# Side-chain changes in a minibinder for a phosphotyrosine phosphatase

The target is low molecular weight phosphotyrosine protein phosphatase from Neoptera.

Target sequence: MLFCCVCEVHSNICRSPIAEGVFRKVVNDLNKGDLWDIDSAAIGGWHVGNPPDWRALDTMKKHNVPYDNTARQITKDDFNYYDYIFGMDEENMKSLNSKAPKGSKAKLLLFGNFDPEGDRIIRDPYYDSDSAGFEKCYHQSVRCSKGFLQQIEKGNV

Starting binder sequence: HHLTKKERLKAMTKKELLKEFIRDLIDLEHAFEMHKQFNKSQKAHYKKAGELTPENKEMFARNKVNIHVTLIKEFKEIIEDYLEALK

A model of the two together, with the target as the first chain:
């Protein structure tokens, strides 16, 4: 059983729910769902208990990605619980590295590094006026999920 | 070799700490205003769509309270970090 959390700094309602839902769907479609425990979180507590942004929910629904989680705040214990914690952009990675207890278990990885198309940053669509950024996040998440799983199978991560 | 926030602040002069503290407060104010606007925007969407149920009305009210509670919590954490760095 491998434990994975997708984390962002400000909220757990826009891009990280999409990445969580997509990763879960990808592992389930590969009949590997029993091998993974998958969650998402944010460093900030601004939206704790809330469902995702309606644009994120709409995007996941359009792509048949099930999702029923609510936002939570990452804890120090999470860094010892999860094997992998993904950041969505460089700001996320800086914050995760700053928050991680010394010697904690989790590998802190930029999720976009696993995109075979090289689109390393999953931009926060929070301030967008439409849903296009959420749609891009979905496609990036699909590629990154598959790319990460390939690296797992190769023993590279 | 990565430094935690506490380690980084400990290495700063008092003048540097003051500048960083002011920057953290400005960032906190910005975050607070943006989360308030987000909550209003989400509620407006549900209302326009005819989907503002009693359940999600209560959710938006709870979110408004939580945003204020989070502001206070974040402010206290900033103060504690900088007081520790000054020891």
């Amino acid at each position: 059983m491998l434990f994975c959390c997708v984390c962002e700094v400000h909220s757990n309602i826009c891009r990280s729910p999409i990445a969580e839902g997509v990763f879960r769907k990808v592992v389930n479609d590969l009949n590997k769902g029993d091998l993974w425990d998958i969650d998402s979180a944010a460093i900030g507590g601004w939206h704790v208990g809330n469902p995702p942004d309606w644009r994120a929910l709409d995007t996941m629904k359009k792509h048949n990605v099930p999702y029923d989680n609510t936002a939570r705040q990452i804890t120090k214990d999470d860094f010892n619980y999860y094997d992998y914690i993904f950041g969505m952009d460089e700001e996320n990675m800086k914050s995760l590295n700053s928050k991680a207890p010394k010697g904690s278990k989790a590998k802190l990885l930029l999720f976009g590094n696993f995109d075979p198309e090289g689109d390393r940053i999953i931009r926060d669509p929070y301030y967008d006026s439409d849903s296009a950024g959420f749609e891009k996040c979905y496609h990036q998440s699909v590629r990154c999920s598959k790319g990460f799983l390939q690296q797992i199978e190769k023993g590279n991560v | 070799h990565h430094l935690t926030k506490k380690e980084r602040l400990k290495a700063m002069t008092k003048k540097e700490l003051l500048k960083e503290f002011i920057r953290d407060l400005i960032d906190l104010e910005h975050a607070f205003e943006m989360h308030k606007q987000f909550n209003k925007s989400q509620k407006a969407h549900y209302k326009k769509a005819g989907e503002l149920t009693p359940e999600n009305k209560e959710m938006f009210a709870r979110n408004k309270v939580n945003i204020h509670v989070t502001l206070i919590k974040e402010f206290k954490e900033i103060i504690e970090d900088y007081l520790e760095a000054l020891k």

All structures and binding outcomes here are computed predictions, not measurements.

## Helix 2 and the target's loop residues

Gln42Lys, applied to the starting binder, yields a design predicted to bind more loosely. The binder's Gln42, on helix 2, rests against target Asp53 and hydrogen bonds to it and to the backbone of target Trp54. Lysine forms a salt bridge with Asp53 instead, but brings its positive charge close to target Arg55. Hydrogen bonds from binder Met34 and His35 also disappear. Repulsion and lost bonds probably outweigh the salt bridge, so the starting binder remains the template, the best design so far.

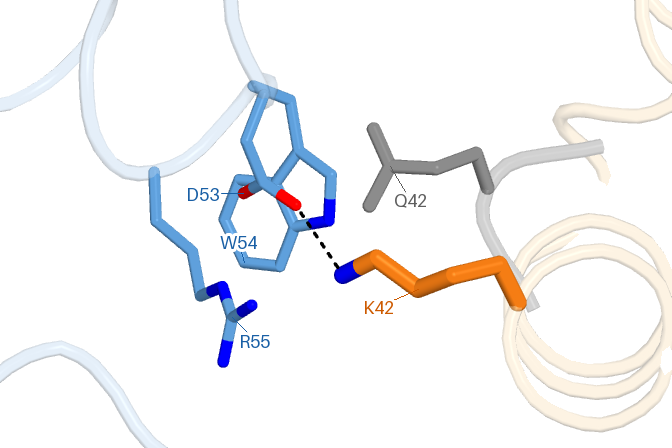
Gln42Lys, with the old side chain in gray, the new one in orange, and target Asp53, Trp54 and Arg55 in blue. The close-ups each come from a single predicted structure, whose polar contacts are dashed; the text follows the consensus of the predictions, so the two can differ.

Think of His35Ser as a predicted upgrade to binding. The histidine, also on helix 2, lies against target Trp46 and His47 and hydrogen bonds to the latter. Serine keeps only the Trp46 contact. A small side chain may ease crowding here, though the contacts alone don't explain the gain. Ser35 joins the template.

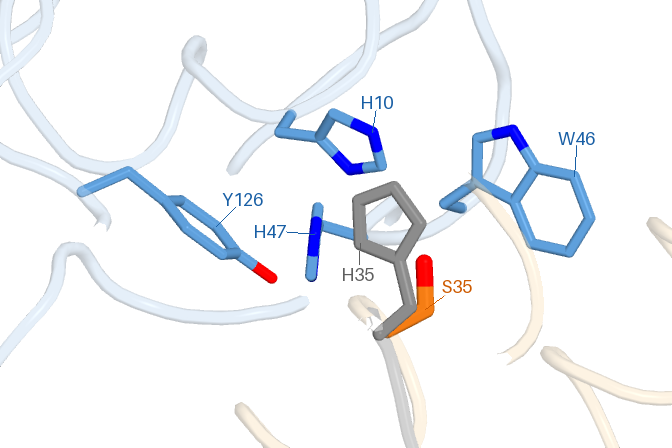
His35Ser beside target His10, Trp46, His47 and Tyr126.

Following Gln42Phe, the binder is expected to hold the target less tightly than the new template does. The ring touches target Pro51, Asp53 and Trp54, but cannot make glutamine's hydrogen bonds. Its packing apparently falls short of replacing them, and Gln42 stays.

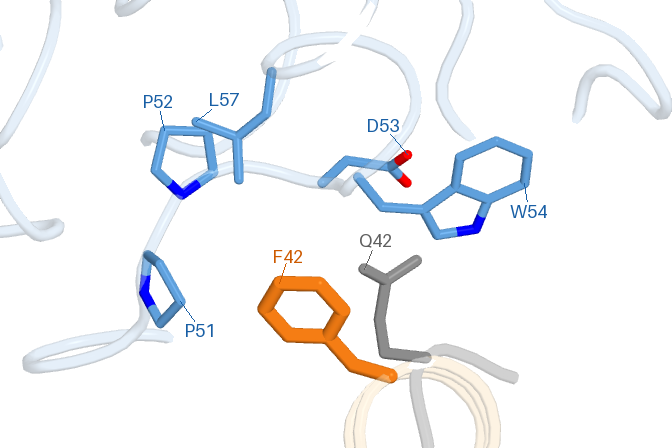
Gln42Phe with target Pro51, Pro52, Asp53, Trp54 and Leu57.

The modelled outcome of Ala31Gln is a complex of about the same stability. Alanine on helix 2 touches target Trp46. Glutamine keeps that contact and reaches target His10, adding packing and a hydrogen bond. The cost of ordering a flexible, polar side chain may cancel the benefit, and the template keeps alanine.

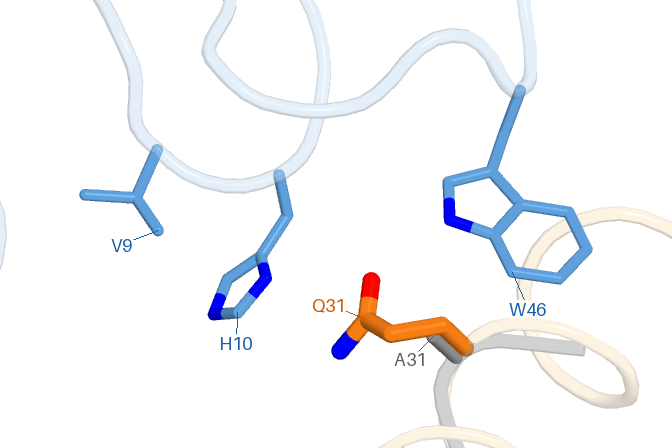
Ala31Gln near target Val9, His10 and Trp46.

## The binder's N-terminal loop

With Leu3Thr, predicted binding stays put. Leucine only grazes target Ser98, and so does threonine. This loop position probably offers too little contact for size or polarity to matter, and the change is not carried forward.

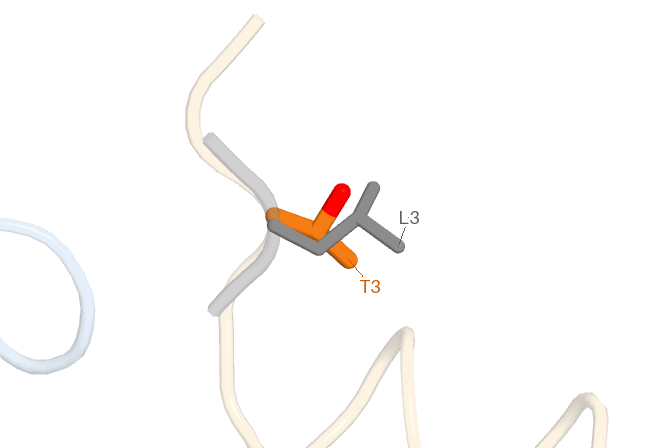
Leu3Thr, with no target residue close enough to be drawn.

## Along the face of helix 2

Phe38Tyr yields a binder predicted to match the template. Phenylalanine sits among target Ile13, His47, Asp53 and Tyr126. Tyrosine keeps most of that packing, and its hydroxyl allows a hydrogen bond to Asp53. Elsewhere, binder Lys5 gains a backbone hydrogen bond with target Ser98, while binder Met34 loses its backbone bond to Tyr126 and binder Gln42 and Leu71 lose packing. The trade seems to even out, and the template is unchanged.

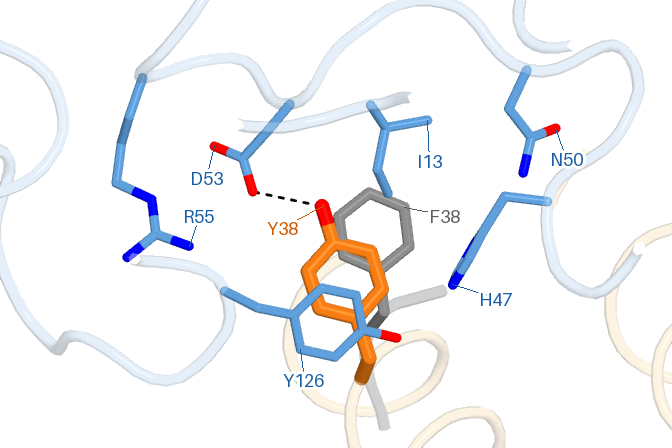
Phe38Tyr among target Ile13, His47, Asn50, Asp53, Arg55 and Tyr126.

Think of Gln42Val as a downgrade to modelled binding. Short, nonpolar valine gives up the hydrogen bonds to target Asp53 and Trp54 and only brushes target Pro51. Binder Tyr46 now leans on that proline, but the salt bridge between binder Glu7 and target Lys102 is lost. Valine probably supplies too little in exchange for glutamine, and is dropped.

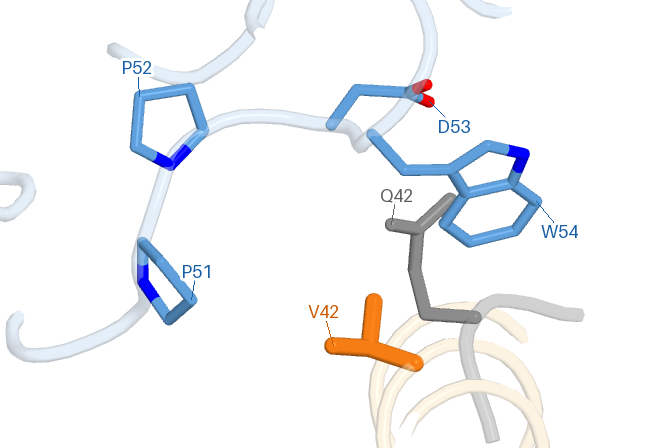
Gln42Val facing target Pro51, Pro52, Asp53 and Trp54.

After Phe32Tyr, the binder is expected to bind about as tightly as the template. Either ring lies against target Trp46, and the added hydroxyl finds no partner on the target. The aromatic surface they share seems to do the work, so Phe32 remains.

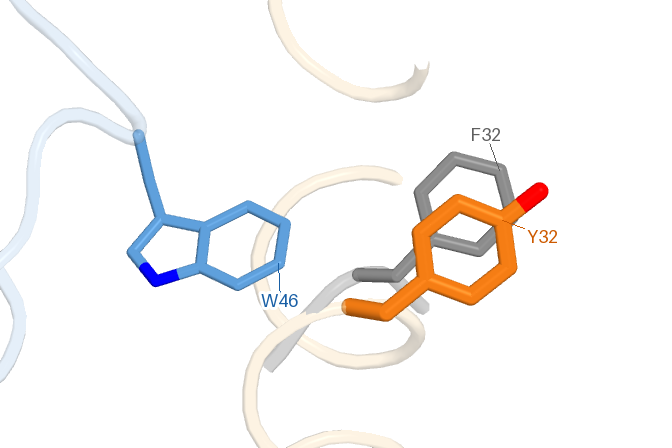
Phe32Tyr next to target Trp46.

Gln42Ile leaves the computed stability of the complex essentially unchanged. Isoleucine also forfeits glutamine's hydrogen bonds, but it makes fuller contact with target Pro51 than valine does. Binder Tyr46 joins it there, binder Asn39 hydrogen bonds to target Asn50, and binder Asn63 bonds to the backbone of target Gly49. Binder His2 and Glu7 lose their respective contacts with target Asn97 and Lys102. The new packing and bonds may together make up for the losses, suggesting that glutamine is not the only workable choice. With no net gain, the template keeps it.

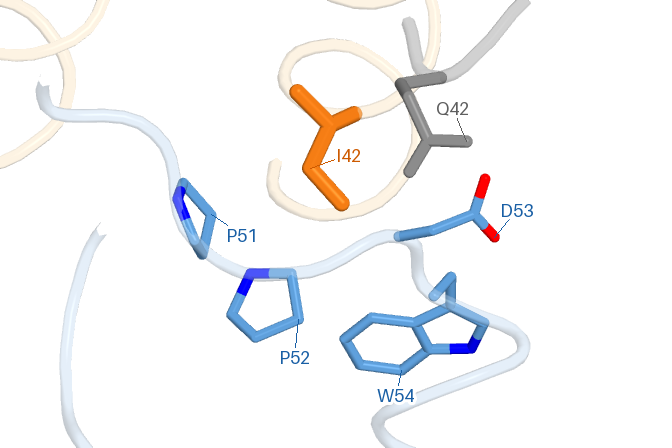
Gln42Ile alongside target Pro51, Pro52, Asp53 and Trp54.

## Helix 3 at target Gly45

What happens to predicted binding with Thr70Met is that it holds steady. Threonine on helix 3 contacts target Gly45 and Trp46 and hydrogen bonds to the Gly45 backbone. Methionine preserves the packing without the bond, and binder Asn66 loses its bonds to the same stretch of backbone. A new contact between binder His30 and target Tyr127 may partly compensate. Thr70 stays.

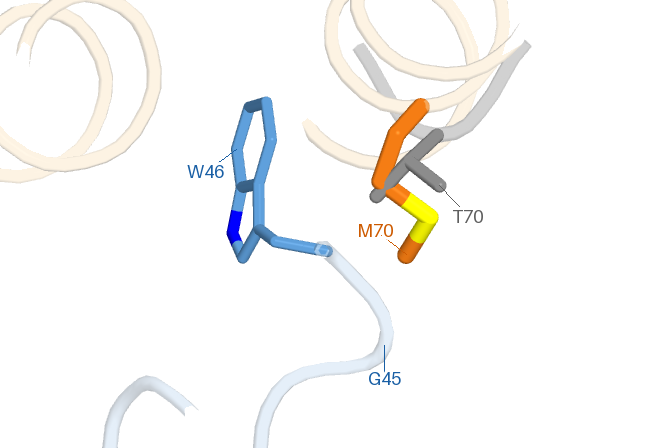
Thr70Met beside target Gly45 and Trp46.

## The target's aromatic side chains

His45Asn, applied to the template, gives a weaker binder in the prediction. Both side chains reach from helix 2 to target Trp54. The design even gains contacts, with binder Gln42 bonding to the backbone of target Pro52 and binder Tyr46 meeting target Pro51 and Trp54. These contacts don't explain the decline, though histidine's ring may cover tryptophan better than a small amide does. His45 is retained.

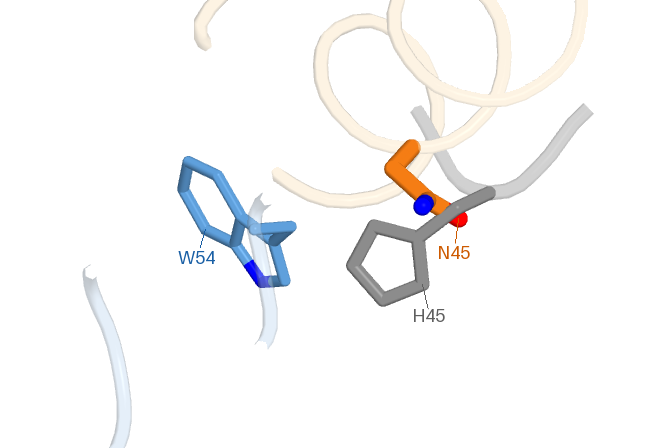
His45Asn next to target Trp54.

Think of Met34Phe as a neutral change for predicted binding. Methionine on helix 2 nestles against target Tyr126 and Tyr127, and its backbone hydrogen bonds to Tyr126. Phenylalanine keeps the packing but loses the bond, while binder Asn63 gains one to target His47. Either hydrophobic side chain appears to suit the tyrosines, and Met34 stays.

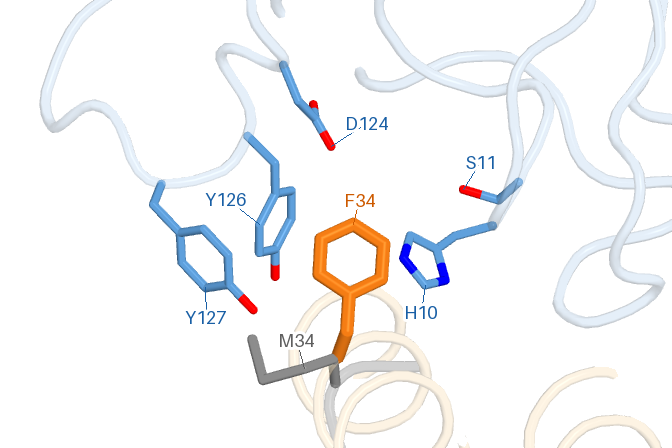
Met34Phe with target His10, Ser11, Asp124, Tyr126 and Tyr127.

Following Leu71Phe, the binder is predicted to grip the target about as well as before. Leucine on helix 3 already touches target Trp46, and the larger ring finds no additional partner. Aromatic character seems to add little here, so the change is set aside.

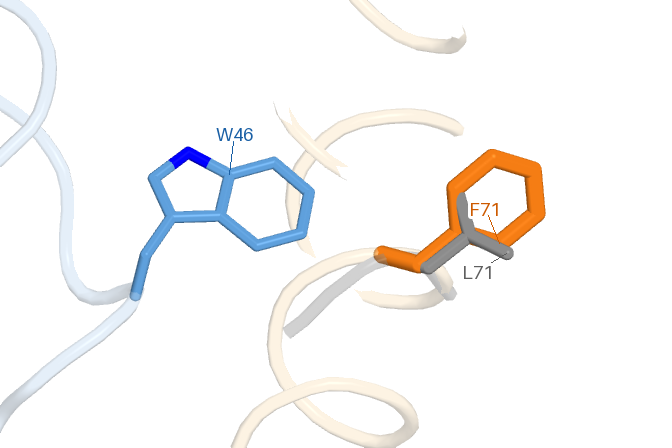
Leu71Phe near target Trp46.

## Helix 1 and target Lys102

The computed outcome of Glu7Gly is a complex about as stable as the template's. Glutamate on helix 1 forms a salt bridge with target Lys102, whereas glycine makes no lasting contact. Charge pairs often contribute little when water competes for them, which may be the case here. The template keeps Glu7.

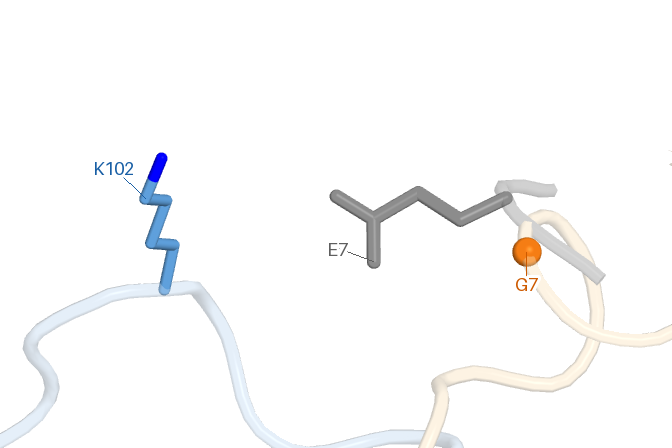
Glu7Gly opposite target Lys102.

## Around target His10 and His47

With Ala31Ser, modelled binding stays where it is. Serine touches target Trp46 just as alanine does and adds no hydrogen bond to the target. Taken with the glutamine design, this suggests that position 31 tolerates polar side chains without profiting from them. Alanine remains.

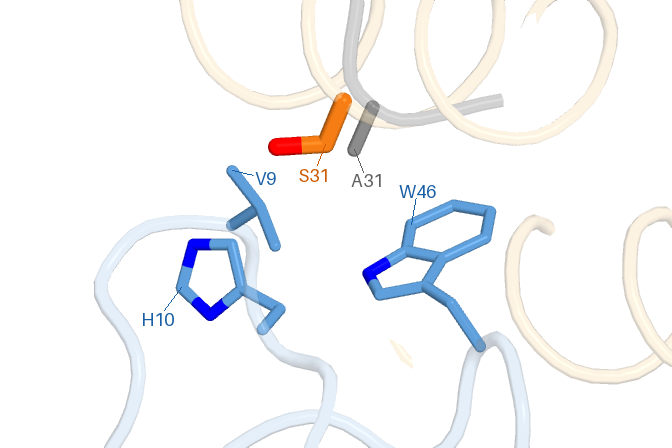
Ala31Ser beside target Val9, His10 and Trp46.

Phe38Ile yields a binder predicted to be tighter than the template. Isoleucine keeps the ring's contacts with target His47 and Tyr126, gives up those with target Ile13 and Asp53, and hydrogen bonds to Tyr126 through its backbone. Other binder residues adjust: Met34 loses its own bond to Tyr126 and meets target His10, Met59 reaches target Asn50, Asn63 switches its hydrogen bond from Asn50 to His47, and Thr70 loses its packing against target Gly45. Since tyrosine makes little difference at this position, a smaller, branched side chain may let the helices settle better than either ring allows. Ile38 joins Ser35 in the template.

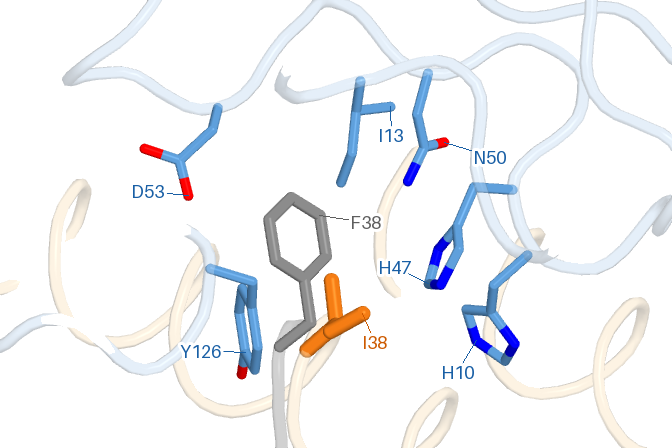
Phe38Ile among target His10, Ile13, His47, Asn50, Asp53 and Tyr126.

Think of Asn63Asp as an upgrade to expected binding. In the template, this helix 3 asparagine hydrogen bonds to target His47 and rests against target Asn50. Aspartate touches and bonds to both, plausibly because its similarly sized carboxylate can accept hydrogen bonds on either oxygen. Binder Ile38, Ile67 and Thr70 gain packing against target Ile13, His47 and Gly45, respectively, while binder Asn66 loses its bond to the backbone of target Trp46 and binder Leu71 loses its Trp46 contact. Asp63 is carried forward.

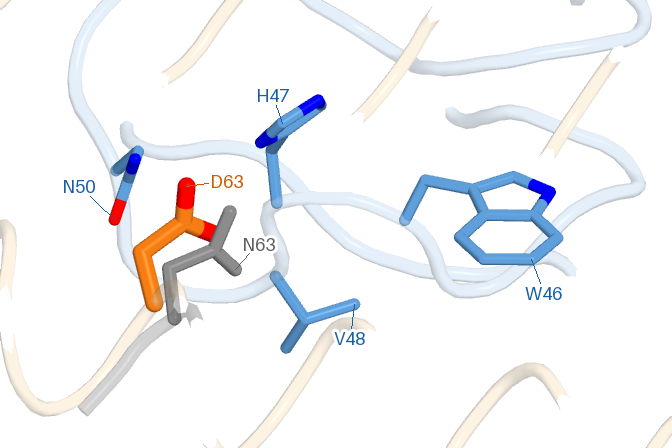
Asn63Asp with target Trp46, His47, Val48 and Asn50.

## The whole interface

The best design overall is His35Ser/Phe38Ile/Asn63Asp. It is predicted to bind far better than the starting binder, and its interface is modelled with confidence.

Its sequence is: HHLTKKERLKAMTKKELLKEFIRDLIDLEHAFEMSKQINKSQKAHYKKAGELTPENKEMFARDKVNIHVTLIKEFKEIIEDYLEALK

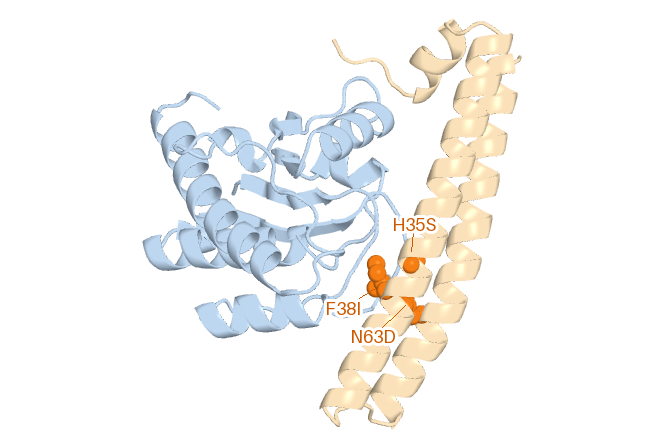
The whole complex, with the target in pale blue, the binder in pale orange, and binder Ser35, Ile38 and Asp63 as orange spheres.

The predictions favor a binder that surrounds target Trp46 with mostly nonpolar surface, supplied here by Leu28, Ala31, Phe32, Ile67 and Thr70, and that lays a hydrophobic residue 34 against target Tyr126 and Tyr127. Near target His47, they prefer compact side chains. Serine suits binder position 35, where in the best design it also hydrogen bonds to target His10. Isoleucine does better than an aromatic ring at 38, and with those changes in place, aspartate at 63 is favored for engaging target His47 and Asn50.

Toward target Asp53 and Trp54, the predictions favor histidine over asparagine at binder position 45 and a hydrogen-bonding glutamine at 42, with isoleucine a comparable alternative. Lysine, phenylalanine and valine are the residues to avoid at 42. The changes tried at binder positions 3, 7, 31, 32, 34, 70 and 71 make little computed difference, so an extra hydrogen bond, a salt bridge or a bigger ring is not enough on its own. The predictions appear to reward side chains whose size and bonding let their neighbors fit the target too.